Tuning a helical minibinder against a Prochlorococcus DUF2499 protein

The binder covered a long, mostly helical surface of a DUF2499 domain-containing protein from Prochlorococcus. Aliphatic and aromatic side chains made up much of that surface, interrupted by serines, histidines and glutamates. The binder, 76 residues long, laid two helices along it. All structures and binding effects described here were computed, and none was measured.

Target sequence: MHELSFGTWLIHISSVIEWIFSIFIIYKISTFKNFNIYYWLSLAMIPNLIGAMCAITWHIFDNQTALYGLVTLQGIFTFIGNSTLAIAAFAIYKYEESYL

Starting binder: SKEEARATRNGLVQIQIEGLEMVKADVAKAEREARSGSPEALRRLAQARAELREGEFFVSQAIVLGAMVHHVLDRA

Backbone model:
């Protein structure tokens, strides 16, 4: 029988909440005048949230080997998310250099 | 308010850091138990170390996210 430590559960749950909260805050700021560039940042953050949800789902189902594809998906979404965040960060840098 | 948003996000990261400390303590306990060399103790150690690697990844992501979110809050 597989059991996760309480500390690991604490990390996963708070991480999912943190990503959701952070995406929401960035989205709200993006509705401000001259802050539209941050809308793209809020979208760029979603793949990492999806990856975190894949990881927590795999743990909810006791790390079943039949569901190991969730670990693979987390890796794929982390790669996508790091790429989209880098692109968004660069776009924001260029925007802020010119207008902010 | 921006201060409330910073405080909420910082609190969520602090919870993750506290969870990571718990996982580190679990690894230390499993290392002590694994000194017996028993196959069961070694398996528990391997599991605890895997949980530590995963926890370190999520905490590091939270730090990076924090830098980005706080930058945006500073600009607003």
């Amino acid at each position: 029988m597989h059991e996760l430590s309480f500390g690991t559960w604490l990390i996963h749950i708070s991480s999912v909440i943190e990503w959701i909260f952070s995406i929401f805050i960035i989205y709200k700021i993006s509705t401000f005048k001259n802050f539209n560039i941050y809308y793209w940042l809020s979208l760029a953050m979603i793949p990492n949230l999806i990856g975190a949800m894949c990881a927590i789902t795999w743990h909810i189902f006791d790390n079943q080997t039949a569901l190991y594809g969730l670990v693979t998906l987390q890796g794929i979404f982390t790669f996508i998310g790091n790429s989209t965040l880098a692109i968004a960060a660069f776009a924001i840098y260029k925007y802020e250099e010119s207008y902010l | 308010s921006k201060e409330e948003a910073r405080a909420t996000r910082n609190g969520l990261v602090q919870i993750q850091i506290e969870g990571l400390e718990m996982v580190k303590a679990d690894v230390a306990k499993a290392e002590r138990e694994a000194r017996s060399g028993s196959p069961e103790a070694l398996r528990r150690l391997a599991q605890a170390r895997a949980e530590l690697r995963e926890g370190e990844f999520f905490v590091s992501q939270a730090i990076v996210l924090g830098a980005m979110v706080h930058h945006v809050l500073d600009r607003a």

Each mutant was made from the running best, initially the starting binder, and compared with it. Substitutions always refer to the binder.

L12F, in the first helix, was predicted to be neutral and was not kept. The phenylalanine lay against target I17 and E18, as the leucine had, so the larger ring reached no new partner.

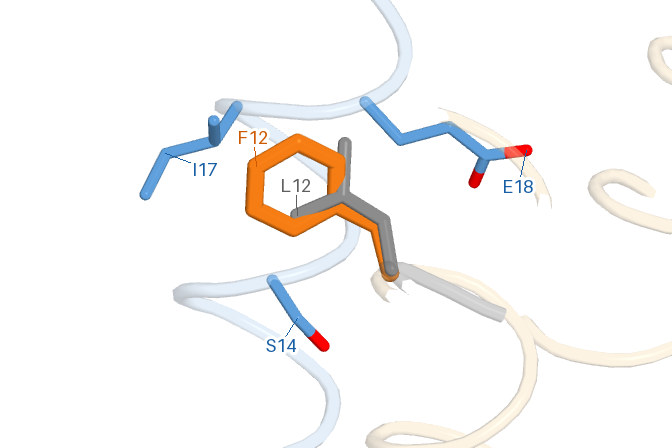
L12F beside target S14, I17 and E18, with the old side chain in gray, the new one in orange and target residues in blue. Only one of the repeated predictions is pictured each time, with dashes for its possible hydrogen bonds; a bond that most other predictions lack is treated as absent in the text.

G55Y, in the second helix, was predicted to be strongly deleterious. The glycine had only grazed target I11, and the mutant could not be placed reliably on the target. There was probably no room for a ring, although no contacts were available to confirm that.

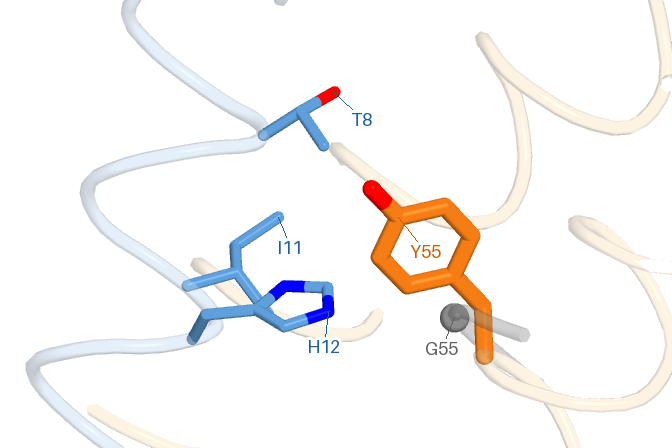
G55Y with target T8, I11 and H12.

For F58Q, also in the second helix, the prediction was deleterious. The phenylalanine had nestled among target I11, H12 and A52. Glutamine kept I11 and formed a hydrogen bond to target S15, but that exchange apparently did not pay, and the starting binder remained the running best.

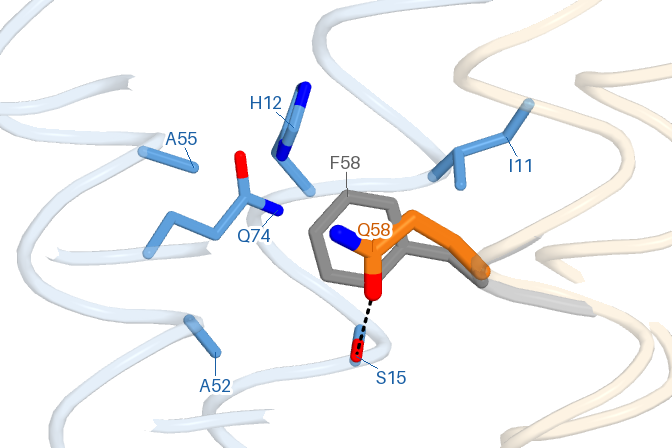
F58Q among target I11, H12, S15, A52, A55 and Q74.

L12K was predicted to be beneficial and became the running best. Leucine had touched target I17 and E18, whereas lysine rested against E18 alone. Elsewhere, binder R9 lost its salt bridge to E18 and binder F58 reached target A55. A positive charge near the glutamate may have helped, though the lysine formed no salt bridge of its own.

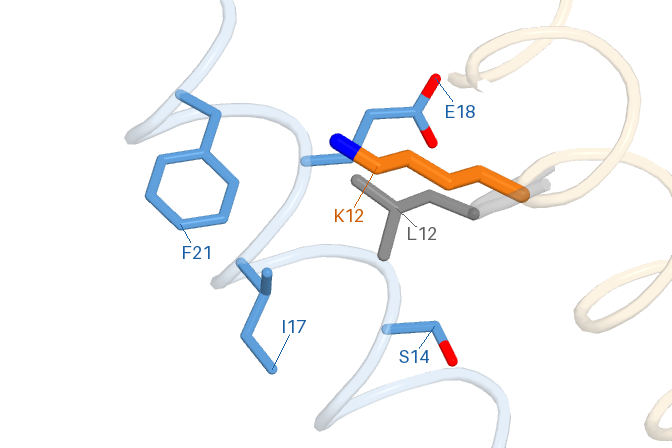
L12K near target S14, I17, E18 and F21.

The double mutant V23A/F58S was predicted to be strongly deleterious. In the first helix, alanine gave up the valine's contact with target G7. Serine made a hydrogen bond to target Q74 but left I11, H12, A52 and A55, and binder Q16 lost its hydrogen bond to target E18. Shrinking two hydrophobic side chains plausibly loosened the fit, but their effects could not be separated.

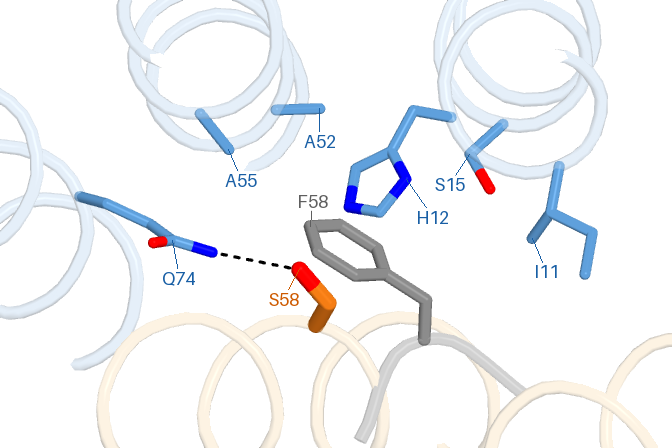
F58S with target I11, H12, S15, A52, A55 and Q74.

M22L/H71Y, one substitution in each helix, came out as deleterious in the prediction. Leucine touched target F6 and G7 as methionine had, and tyrosine preserved the histidine's hydrogen bond to target E96. These contacts did not explain the decline.

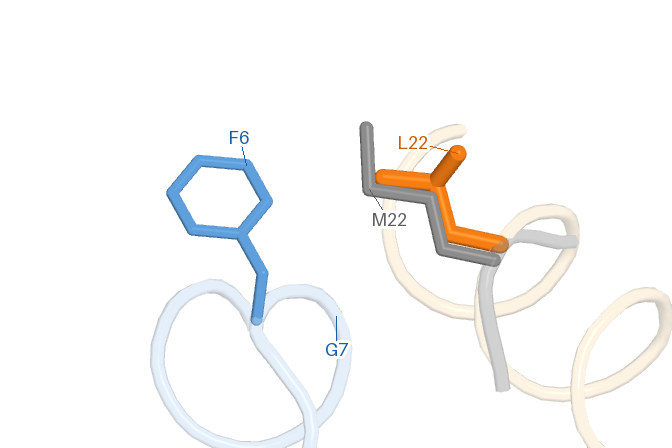
M22L beside target F6 and G7.

L65V, in the second helix, was predicted to be deleterious. Leucine had spanned target E18, W19 and S22, while valine reached only W19. The shorter side chain probably left the site underfilled, and its beta branching also suits a helix less well.

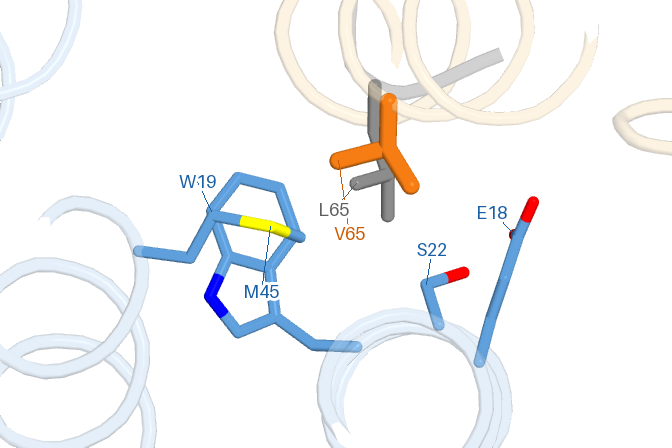
L65V with target E18, W19, S22 and M45.

R9V, early in the first helix, was predicted to be beneficial and joined L12K in the running best. Since L12K, the arginine had lacked a stable partner on the target. Valine met target F21, binder T8 regained that ring, and binder A5 reached target F21 and I25. A compact nonpolar group seems to have let this end of the helix settle on the hydrophobic patch.

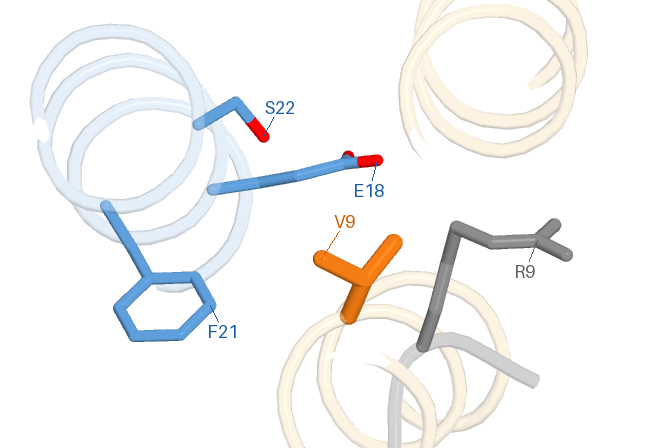
R9V near target E18, F21 and S22.

The prediction for A5P/D26N, both in the first helix, was beneficial, and the pair was carried forward. Alanine had touched target F21 and I25, while proline kept only I25. Binder residue 26 skimmed target S5 before and after, and binder M68 regained a contact with target L85. Proline is often tolerated near the start of a helix, and asparagine removed a negative charge, but neither the contacts nor this mutant showed which change mattered.

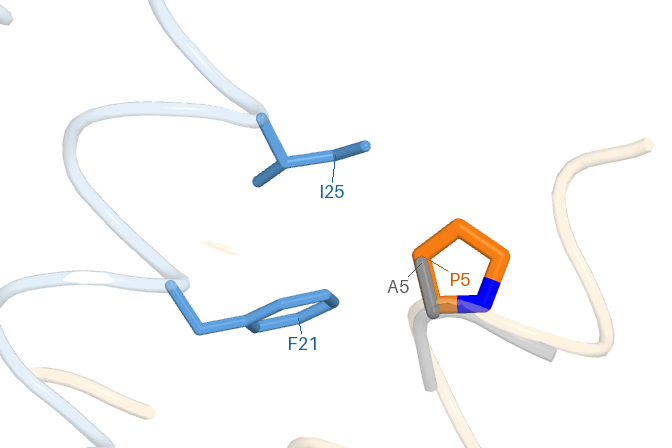
A5P beside target F21 and I25.

V13Y/A62R was predicted to be strongly deleterious. The original residues, one on each helix, had both sat at the fringe of target E18. Arginine formed a salt bridge with it, and tyrosine found no lasting contact. Meanwhile, binder P5 lost target I25, and binder T8 and V9 lost target F21. The added bulk may have pushed the first helix off that patch, at a cost the salt bridge could not cover.

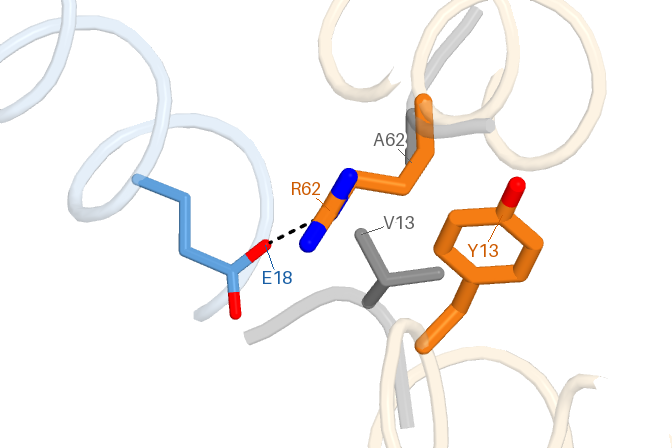
A62R and V13Y around target E18.

F58N was predicted to be neutral, so the running best kept its phenylalanine. Of target I11, H12, A52 and A55, asparagine retained only I11. The contacts did not explain why this was tolerated when glutamine, in an earlier background, was not. The result did argue against a strict need for an aromatic ring here.

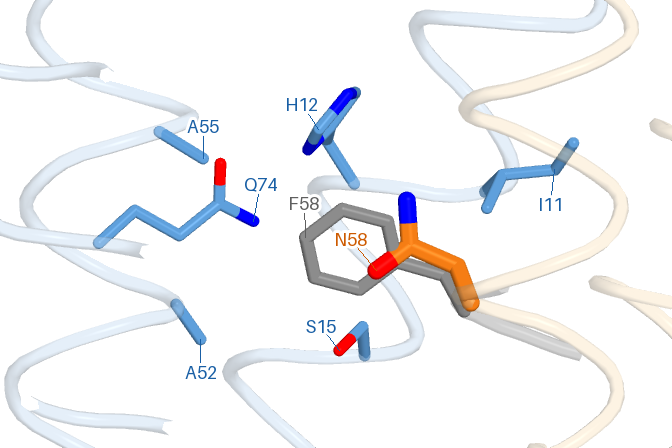
F58N among target I11, H12, S15, A52, A55 and Q74.

With L65F/L73F, both in the second helix, the predicted effect was strongly deleterious. Binder F65 kept target W19 but traded E18 and S22 for M45, N48 and L85. Binder F73 added target I25 to the existing I29 contact. On the first helix, P5 and T8 lost target I25 and F21, respectively, suggesting that one or both rings gained ground at that helix's expense.

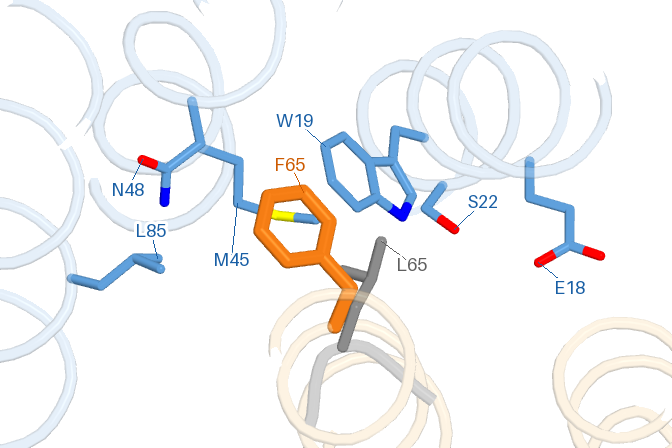
L65F with target E18, W19, S22, M45, N48 and L85.

P5V/Q47R was predicted to be deleterious. Valine added target F21 to the proline's contact with I25. In the second helix, arginine replaced the glutamine's hydrogen bond to target H2 with a salt bridge to target E3, and binder L73 lost target I29. Either substitution could have been responsible, and the contacts offered no clear cause.

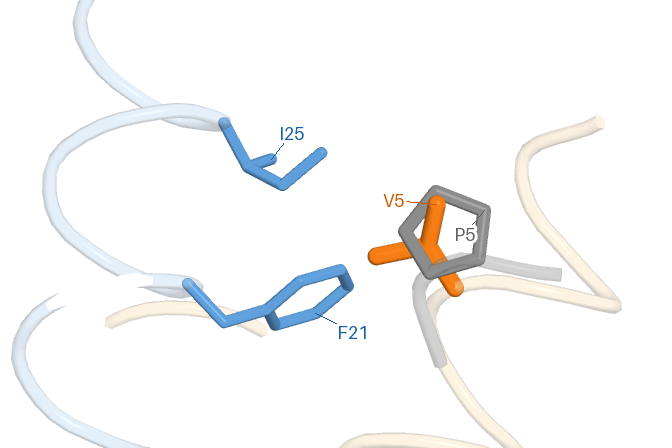
P5V beside target F21 and I25.

A deleterious effect was predicted for F58W. Tryptophan kept target I11, H12, A52 and A55 and added Q74. However, binder P5, V9 and K12 lost target I25, F21 and I17, respectively. The larger ring may have tilted the binder enough to disturb these distant contacts.

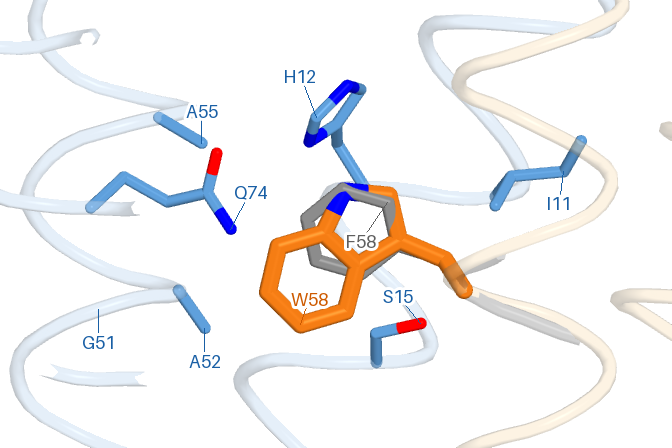
F58W among target I11, H12, S15, G51, A52, A55 and Q74.

G66E, in the second helix, was predicted to be deleterious. Glycine had just brushed target E18, and glutamate made no persistent contact. Binder V9, Q16 and M22 lost target F21, S15 and L10, respectively. Crowding and repulsion from E18 were both plausible causes.

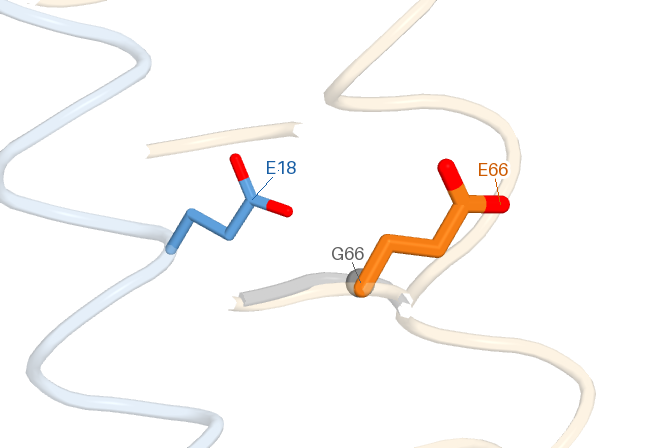
G66E near target E18.

L20M/E54F was predicted to be strongly deleterious. In the first helix, L20 had rested on target I11, and in the second, E54 had formed hydrogen bonds to target H12 and H59. The mutant yielded no trustworthy binding arrangement. Phenylalanine cannot make those bonds, which made it a reasonable suspect, but the methionine could have contributed too.

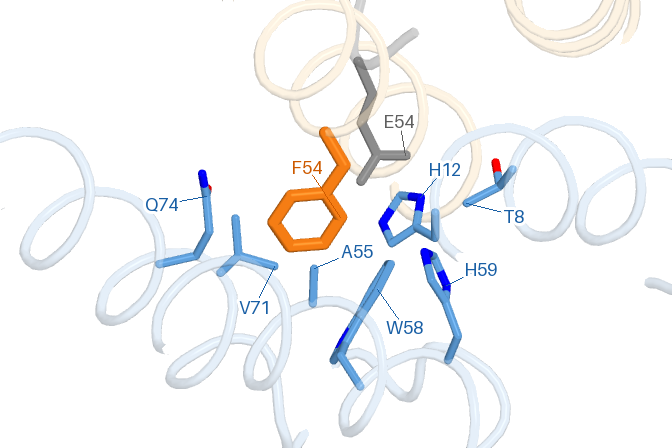
E54F with target T8, H12, A55, W58, H59, V71 and Q74.

The best design overall carried A5P/R9V/L12K/D26N, and its predicted binding was far better than that of the starting binder.

Final binder: SKEEPRATVNGKVQIQIEGLEMVKANVAKAEREARSGSPEALRRLAQARAELREGEFFVSQAIVLGAMVHHVLDRA

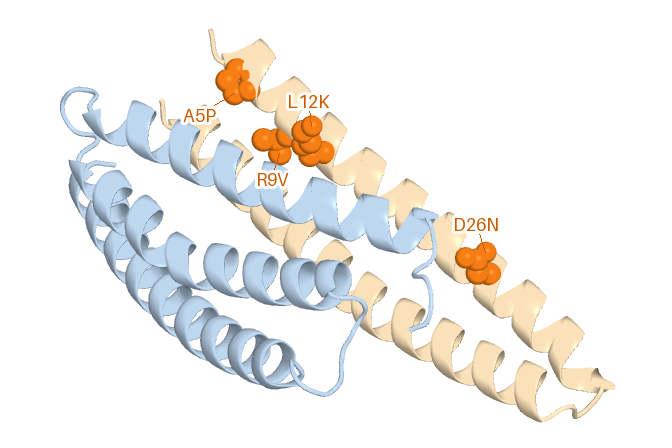
The final complex, with the target in pale blue, the binder in pale orange and the side chains that differ from the start as orange spheres.

Against this target, the predictions favored a first helix that lay close to the surface. That meant compact side chains at binder 5, 8 and 9 over target F21 and I25, and lysine rather than leucine or phenylalanine at binder 12, beside target E18. Hydrophobic binder I15, L20, M22 and V23 covered target F6, G7, L10 and I11. On the second helix, leucine was favored over valine at 65, while binder M68, V72 and L73 continued the nonpolar face. At binder 58, nothing tried surpassed phenylalanine, although asparagine about matched it.

The favored design also paired polar groups: binder Q16 with target E18, Q47 with target H2, E51 with target S5 and T8, E54 with target H12 and H59, and H71 and R75 with target E96. None of these was changed alone, so their individual value remained uncertain. The predictions disfavored tyrosine at binder G55, glutamate at G66, and glutamine or tryptophan at 58, along with the bulkier pairs V13Y/A62R, L65F/L73F and L20M/E54F and the smaller pair V23A/F58S. Once the first helix had settled on target F21 and I25, no mutant that gave up contact with that patch was predicted to be beneficial, whatever it gained elsewhere.